A nanobody against an Actinoplanes siamensis peptidase inhibitor

The starting design is a 114-residue nanobody set against a family I36 peptidase inhibitor from Actinoplanes siamensis, possibly one domain of that protein. The structures and outcomes here all come from computation, and none is measured in the laboratory.

Target: MERQMRFIKKLAAGLAGTGIVAGAVVTSANPALASNETRAGCPSGYVCLYNTTSYDSGILAKWSSSGAHNLSNVYNDHVIYNNQTDNWIFKVCTGYNGAGCGAAYPQDTAWVLNFTPINSVYVGPS

Starting nanobody: QVQLVESGGGLVQVGGSLRLSCVVSGSIPSLYNIGWYRQAPGKRREMVADILILDLIFYAGSVKGRFTISRDNAKKTSYLQMNNVKPEDTGVYYCRLVSDNEYWGQGTQVTVSS

Here is the predicted structure of the unmutated complex.
């Protein structure tokens, strides 16, 4: 996967990612007024992995607890949506148990990623 | 280098309308998330409206039915149409784009007067 995850160009700290998006994204925006809304079937506070590249395909997996979550037999492109709160991120990891993670994907974003090489998803604070 | 420039802010009367624009300059991937955030004095910045990849659109509950987000990919511009504005809509409005990086504009002030 070549997409860079969230990079915030901090004025004081230059952070540059290559290949897989790397770097902490620091925003002054907090989710303090985010509604507790389910969006595209994804409950508030969750990262949701959809069955295909369509939000209407239903949710294959969803996570709200901090840590790495192993995948089984997830191949090809899927849409993944970060509907978390408190500026939590997710990462996709080529190993199980959060080994070999790429860059952080920020809150309130969605992505089409190839999950064939991915064996776990990390969820948590940056 | 990517830059986001907001425009269209200003003074608007309660019940009135205002249209904000966010022009993206520079090279970005074809799939991106773009949205509008706002910050009132003494408050935290909050999401107003987002267009996620594959054109999924969300609004904050406080603006739903009154504001409309859109984008023109040919002009690399996002719009926030603000209708029936209220005093609580006063604040600095920021454009946010997330693709290979997270980018923010410098903001445009919206002031709602009675």
């Amino acid at each position: 996967m070549e997409r860079q995850m969230r990079f915030i160009k901090k004025l004081a700290a230059g952070l540059a990612g290559t290949g897989i998006v790397a770097g902490a994204v620091v925003t002054s925006a907090n989710p303090a007024l985010a509604s507790n809304e389910t969006r595209a079937g994804c409950p508030s506070g969750y990262v949701c992995l959809y069955n295909t590249t369509s939000y209407d395909s239903g949710i294959l997996a969803k996570w709200s607890s901090s840590g790495a979550h192993n995948l089984s037999n997830v191949y090809n492109d899927h849409v993944i949506y970060n509907n978390q709160t408190d500026n939590w991120i997710f990462k996709v990891c080529t190993g199980y148990n959060g080994a070999g993670c790429g860059a952080a994907y920020p809150q309130d974003t969605a992505w089409v990623l190839n999950f064939t090489p991915i064996n776990s998803v990390y969820v948590g604070p940056s | 280098q990517v830059q986001l420039v907001e425009s269209g802010g200003g003074l608007v009367q309660v019940g009135g309308s205002l249209r904000l624009s966010c022009v993206v300059s520079g090279s970005i991937p074809s799939l991106y998330n773009i949205g509008w955030y706002r910050q009132a004095p003494g408050k935290r910045r909050e999401m107003v409206a987002d267009i996620l990849i594959l054109d999924l659109i969300f609004y904050a509950g406080s603006v739903k039915g009154r504001f409309t987000i859109s984008r023109d990919n040919a002009k690399k511009t996002s719009y926030l149409q603000m209708n029936n504005v209220k005093p609580e809509d006063t604040g600095v409005y920021y454009c946010r784009l997330v693709s290979d990086n997270e980018y923010w504009g410098q903001g445009t002030q919206v002031t709602v007067s009675s």

Numbering runs sequentially along each chain, without an antibody scheme. Residues belong to the nanobody unless labelled as the target's.

All three CDR loops meet the target strand running from Asp108 to Val112. In CDR1, Asn33 hydrogen-bonds to its backbone. In CDR2, Leu52, Ile53, Leu54, Leu56 and Phe58 spread across the strand and target Arg39, Tyr55 and Tyr81. CDR3 supplies Arg96 and Val98, while framework Arg44 and Glu46 touch target Asn30 and Leu33. Each mutant is compared with the parent, the best design so far.

1. Asn33 in CDR1 rests against target Thr109 and hydrogen-bonds to the backbone of target Ala110. What does N33T do?

Prediction: The mutant is far less likely to bind, by the model. Threonine only grazes the strand, the hydrogen bond disappears, and in the shifted pose Val98 leaves target Pro106. The shorter, branched side chain probably cannot reach as asparagine does.

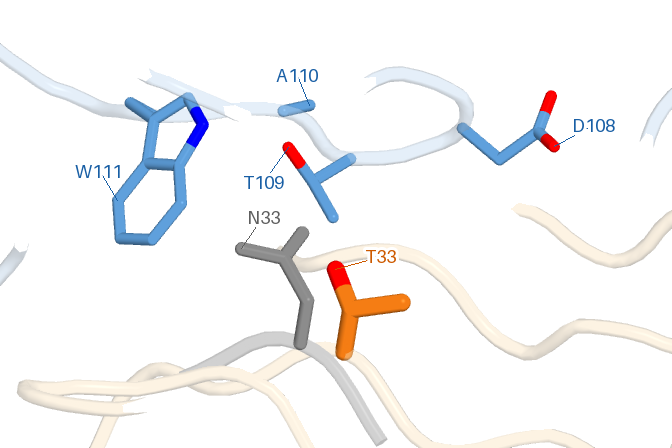
N33T beside target Asp108, Thr109, Ala110 and Trp111, with the old side chain gray, the new one orange and the target blue. Throughout, dashed lines are the polar contacts of just the one model drawn; the text goes by what most predictions agree on, which may be fewer bonds.

2. Asn101 in CDR3 brushes target Gln4 and Arg6. How does N101L fare?

Prediction: Predicted affinity holds level, and the parent stays. The pose shifts and leucine finds no lasting partner, suggesting that the original contacts contribute little.

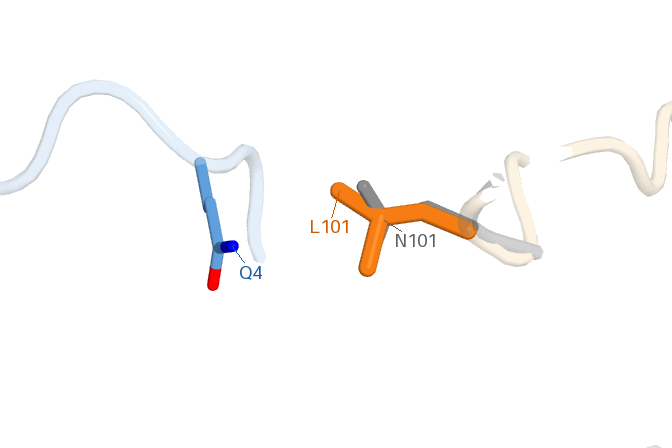
N101L near target Gln4, with the parent overlaid on the new pose.

3. Asn33 bonds to the target strand, and Leu54 in CDR2 lies against target Tyr55 and Val112. What follows from N33E/L54H?

Prediction: The pair is predicted to impair binding severely. Glu33 keeps the bond to target Ala110, while His54 trades leucine's packing for a hydrogen bond to the backbone of target Thr53. Lost hydrophobic contact or a new negative charge near target Asp108 could be responsible, but the swaps cannot be separated.

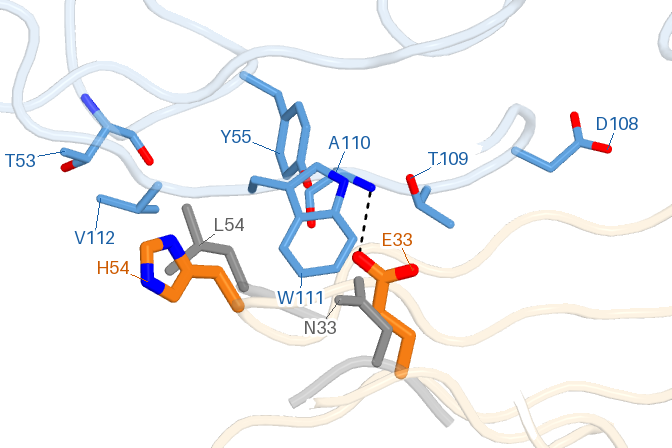
N33E/L54H among target Thr53, Tyr55, Thr109, Ala110 and Val112.

4. Arg96 in CDR3 hydrogen-bonds to the backbone of target Gln107. What happens with R96L?

Prediction: Predicted affinity falls steeply. Leucine has no side-chain hydrogen-bond donor and makes no stable contact. The binder shifts, and although Asp50 gains a salt bridge to target Arg39, this apparently cannot replace arginine's hold on the backbone.

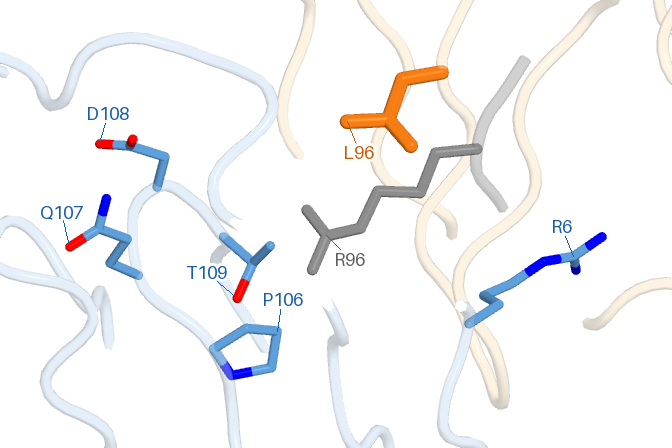
R96L near target Pro106, Gln107, Asp108 and Thr109.

5. Ile53 in CDR2 touches target Ala110, Trp111 and Val112, and its backbone hydrogen-bonds to target Tyr55. What is the effect of I53L?

Prediction: The mutant matches the parent in silico and is set aside. Leucine keeps all these contacts despite a shifted pose, so the site seems indifferent to where the side chain branches.

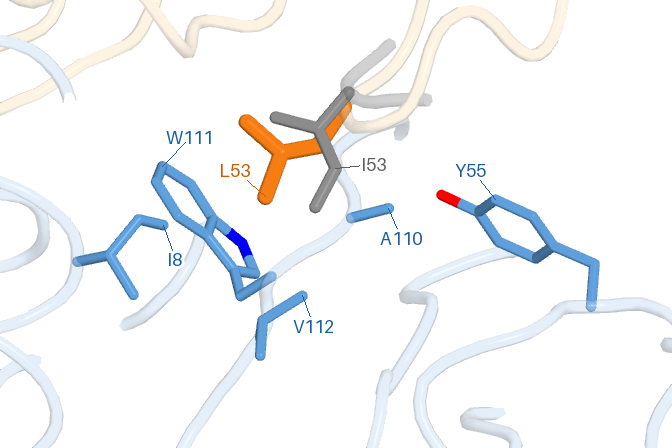
I53L beside target Tyr55, Ala110, Trp111 and Val112.

6. Ile53 lies on the target strand, while Asn101 skims target Gln4 and Arg6. How does I53V/N101G compare?

Prediction: It outperforms in silico and becomes the parent. Val53 keeps the backbone bond and the packing on target Ala110 and Trp111, but releases target Val112. Gly101 has no regular partner, and Leu54 now reaches target Val79. Smaller residues may let the loops settle differently, though neither swap can be credited alone.

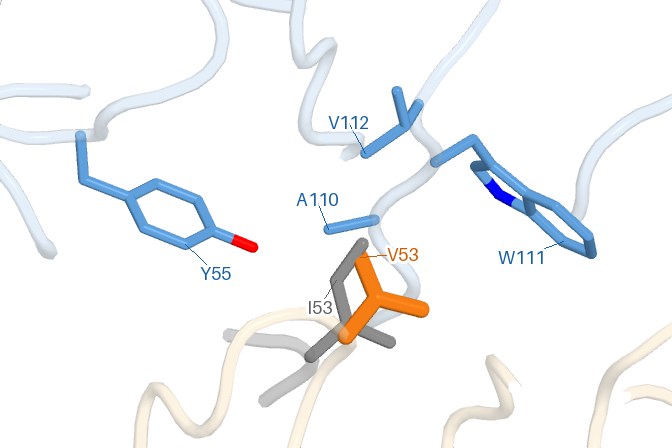
I53V beside target Tyr55, Ala110, Trp111 and Val112.

7. Asn33 still bonds to target Ala110, and Leu54 now touches target Tyr55, Val79 and Val112. What comes of N33T/L54I?

Prediction: By the model, this mutant is much less likely to bind. It cannot be placed on the target with confidence, so its contacts are unknown. N33T is damaging by itself in the starting design and may suffice here, leaving the effect of L54I unresolved.

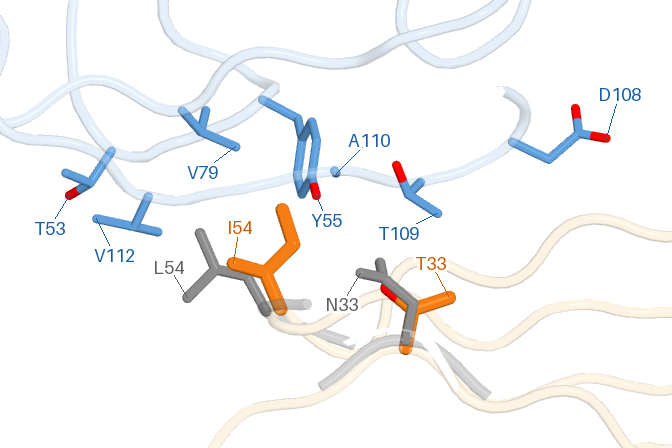
N33T/L54I overlaid on the parent's pose, near target Tyr55, Val79, Thr109, Ala110 and Val112.

8. Val53 meets target Ala110 and Trp111 and bonds through its backbone to target Tyr55. Does V53M change anything?

Prediction: Predicted binding is about the same, and valine stays. Methionine keeps the same partners. A backbone hydrogen bond needs no particular side chain, which may help explain this tolerance.

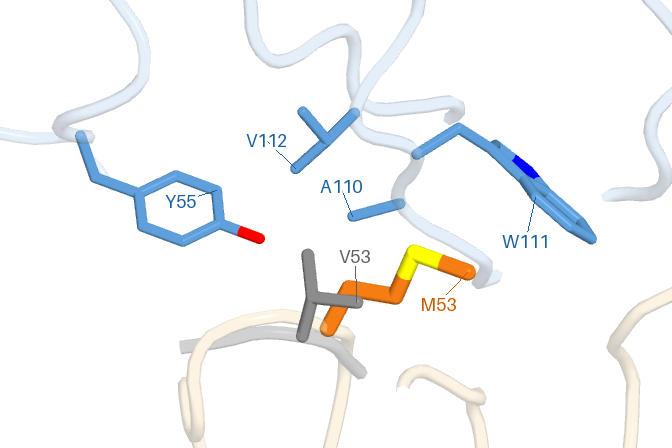
V53M beside target Tyr55, Ala110, Trp111 and Val112.

9. Asp50 in CDR2 sits close to target Asp108, another negative charge. What does D50R bring?

Prediction: Predicted affinity falls. Arginine packs against target Asp108 and forms a salt bridge with it, and the pose shifts. These contacts do not explain the loss, but they show that a complementary charge need not improve the whole interface.

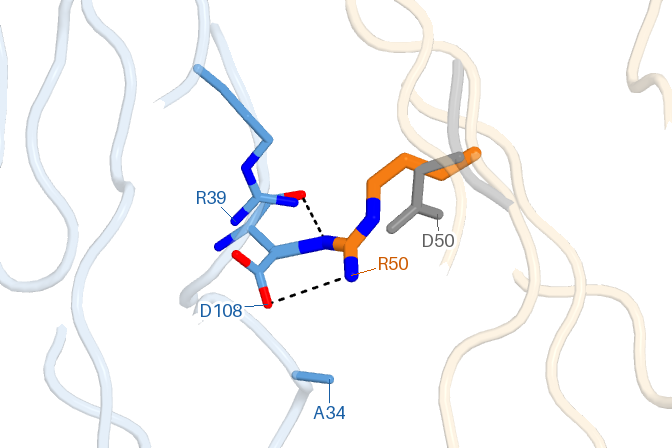
D50R near target Arg39 and Asp108, with the parent overlaid on the new pose.

10. Glu102 in CDR3 makes glancing contact with target Pro106. How does E102I perform?

Prediction: It underperforms in silico. Isoleucine packs against target Leu11 and Pro106, and Arg96 gains a bond to the backbone of target Asp108. The added contacts leave the decline unexplained.

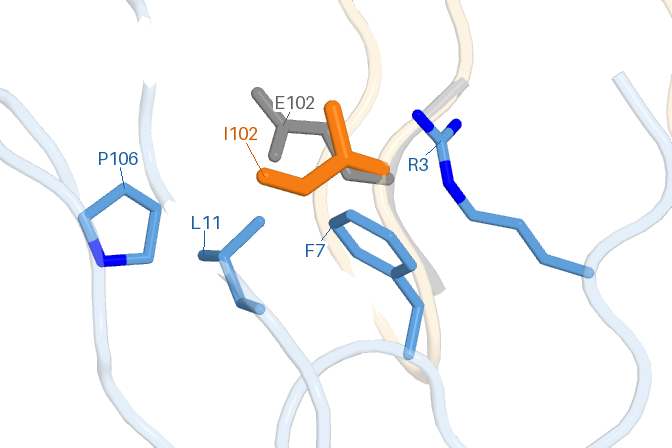
E102I near target Phe7, Leu11 and Pro106, with the parent overlaid on the new pose.

11. In CDR2, Leu52 rests on target Tyr81 and Ala110, and Tyr59 grazes target Arg39. What does L52I/Y59G do?

Prediction: A large loss of binding is predicted. Ile52 adds target Tyr55 to its partners, Gly59 has no steady contact, and Val53 slips off target Trp111. Either the altered branching or glycine's flexibility might unsettle CDR2.

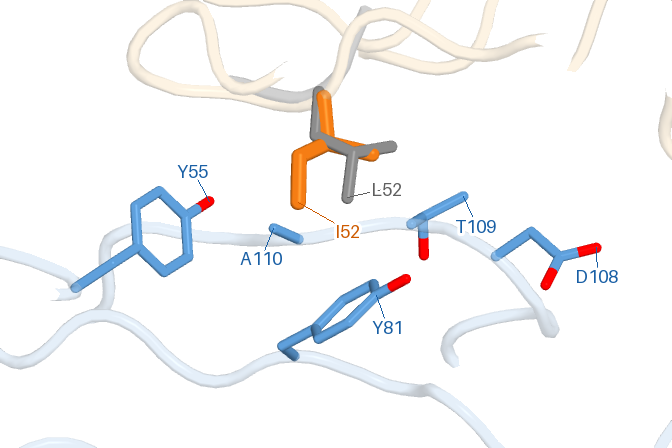
L52I beside target Tyr55, Tyr81, Thr109 and Ala110.

12. Leu31 in CDR1 leans on target Val112. What is the result of L31Q?

Prediction: The swap is predicted to improve binding, and this mutant becomes the parent. Glutamine keeps the packing, touches target Val21 and hydrogen-bonds to the backbone of target Val112. Framework Tyr37 and Arg45 also gain contacts with target Ala32 and Leu33. An amide probably suits this spot because it can pair with the strand's backbone, as leucine's side chain cannot.

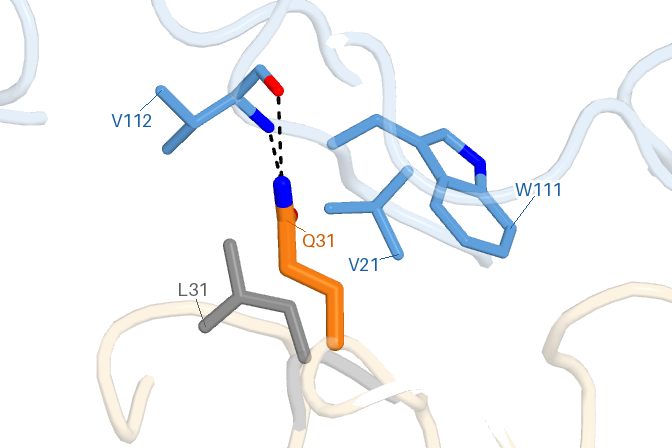
L31Q beside target Val21, Trp111 and Val112, with the parent overlaid on the new pose.

13. Tyr59 has only a light touch on target Arg39. What about Y59L?

Prediction: The mutant is about as likely to bind, by the model, and tyrosine stays. Leucine makes no persistent contact and the pose holds, so the aromatic ring appears dispensable.

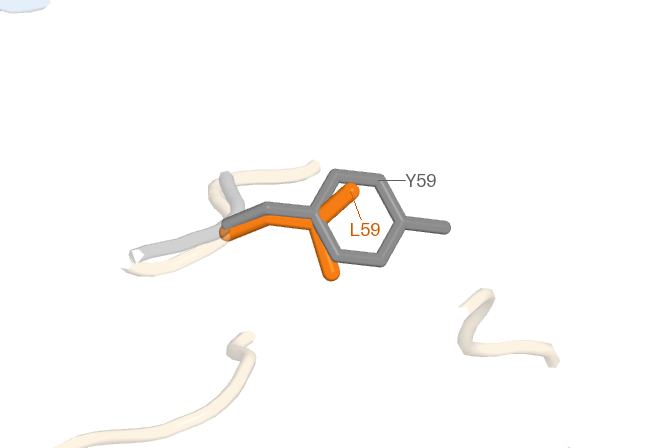
Y59L, with no target residue close enough to be drawn.

14. Gly101 now brushes target Ala24. How does G101A compare?

Prediction: Predicted affinity is essentially unchanged, so glycine remains. Alanine finds no lasting partner and the binder stays put, suggesting that glycine's special flexibility is not required.

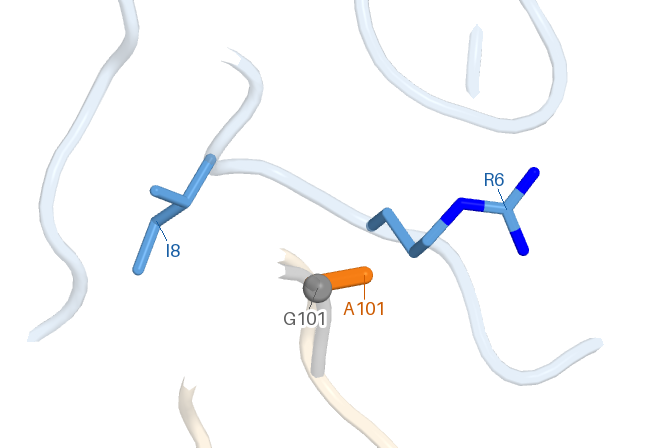
G101A near target Arg6 and Ile8, with the parent overlaid on the new pose.

15. Leu56 in CDR2 covers target Ala40 and Tyr55, and Val98 in CDR3 meets target Pro106, Thr109 and Trp111. What happens with L56E/V98I?

Prediction: The pair is predicted to impair binding. Glu56 keeps target Tyr55 but loses target Ala40, while Ile98 retains valine's partners. A charge on a hydrophobic patch is a plausible cause, although isoleucine's extra bulk could also matter.

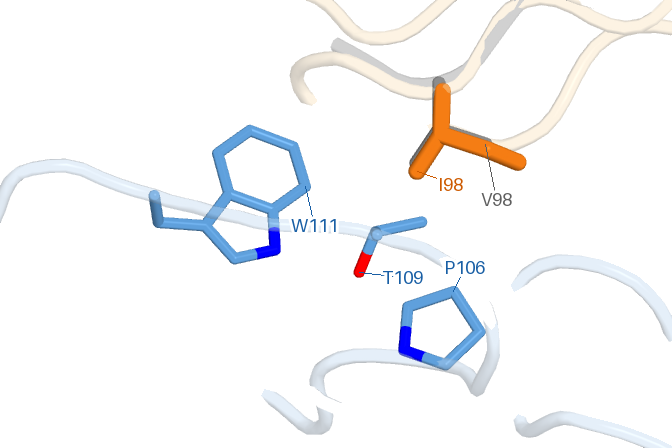
V98I beside target Pro106, Thr109 and Trp111, with the parent overlaid on the new pose.

16. Leu52 lies against target Tyr81 and Ala110, with Tyr59 just reaching target Arg39. How does L52T/Y59F fare?

Prediction: This mutant is less likely to bind, by the model. Thr52 hydrogen-bonds to target Tyr55 and keeps target Ala110 but leaves target Tyr81, while Phe59 skims target Glu37. Since position 59 tolerates leucine, suspicion falls on the smaller, polar residue at 52, though that swap is not tested alone.

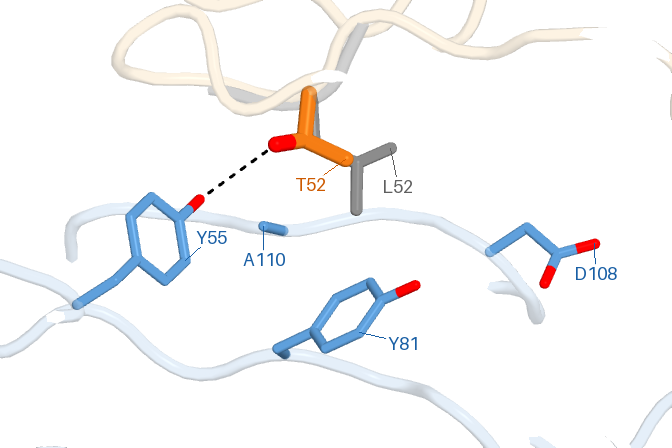
L52T beside target Tyr55, Tyr81 and Ala110, with the parent overlaid on the new pose.

17. Phe58 in CDR2 packs against target Arg39 and Tyr81. What follows from F58I?

Prediction: Predicted affinity rises, making this the new parent. Isoleucine keeps only target Arg39. As the binder shifts, the Tyr59 backbone hydrogen-bonds to that arginine and framework Lys64 forms a salt bridge with target Glu37, while framework contacts with target Ala32 and Leu33 are lost. The smaller side chain may let CDR2 sit closer to this target loop.

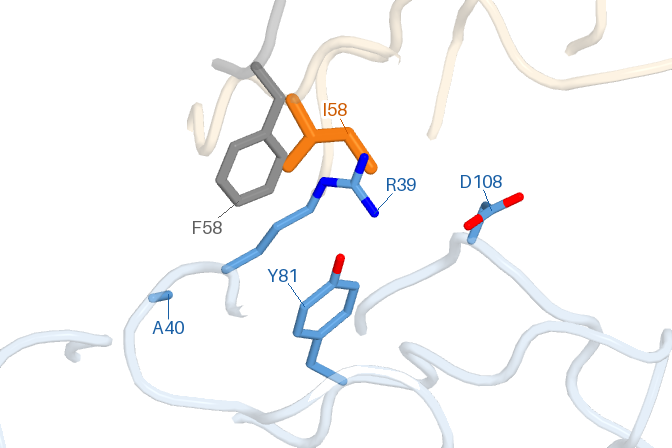
F58I among target Arg39, Ala40, Tyr81 and Asp108.

18. Ser99 in CDR3 lightly touches target Trp111. What does S99P do?

Prediction: It performs on a par with the parent in silico, and serine stays. The pose shifts, but proline makes the same faint contact, so this position seems to accept a stiffer backbone.

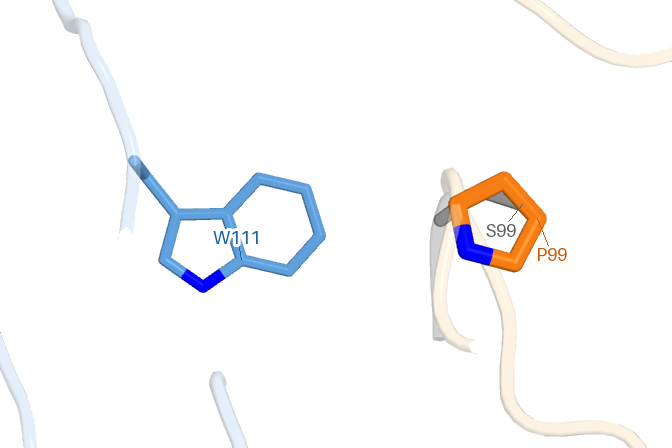
S99P near target Trp111, with the parent overlaid on the new pose.

The best design overall is mutant 17, carrying L31Q/I53V/F58I/N101G. It far outperforms the start in silico, and its interface is predicted with confidence.

Final nanobody: QVQLVESGGGLVQVGGSLRLSCVVSGSIPSQYNIGWYRQAPGKRREMVADILVLDLIIYAGSVKGRFTISRDNAKKTSYLQMNNVKPEDTGVYYCRLVSDGEYWGQGTQVTVSS

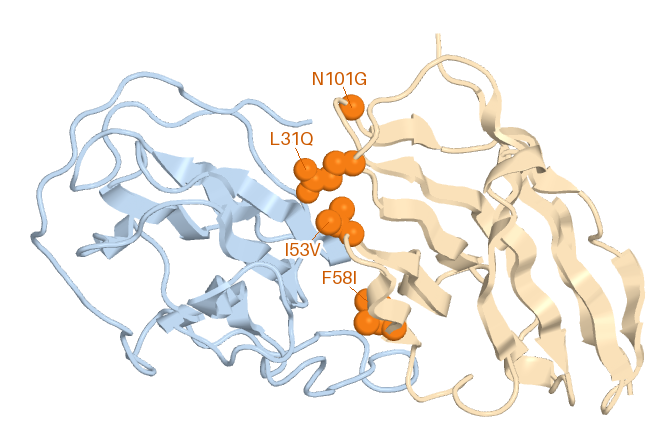
The final complex, with the target pale blue, the nanobody pale orange and the changed side chains as orange spheres.

The predictions favor a binder that grips the target's backbone with polar side chains: Gln31 at target Val112, Asn33 at target Ala110 and Arg96 at target Gln107. They also favor aliphatic packing, with Leu52, Leu54 and Leu56 around target Tyr55, Val79 and Tyr81, and Val98 against target Pro106, Thr109 and Trp111, although the evidence for those residues comes from paired swaps. Position 53 accepts several hydrophobic side chains. At 58, isoleucine is preferred to phenylalanine, accompanied by polar contacts with target Glu37 and Arg39. Positions 59, 99 and 101 tolerate the single swaps tried.

The predictions argue against threonine at 33, leucine at 96 and, more tentatively, polar replacements for the CDR2 leucines. They also disfavor arginine at 50 and isoleucine at 102, even though each adds an attractive-looking contact.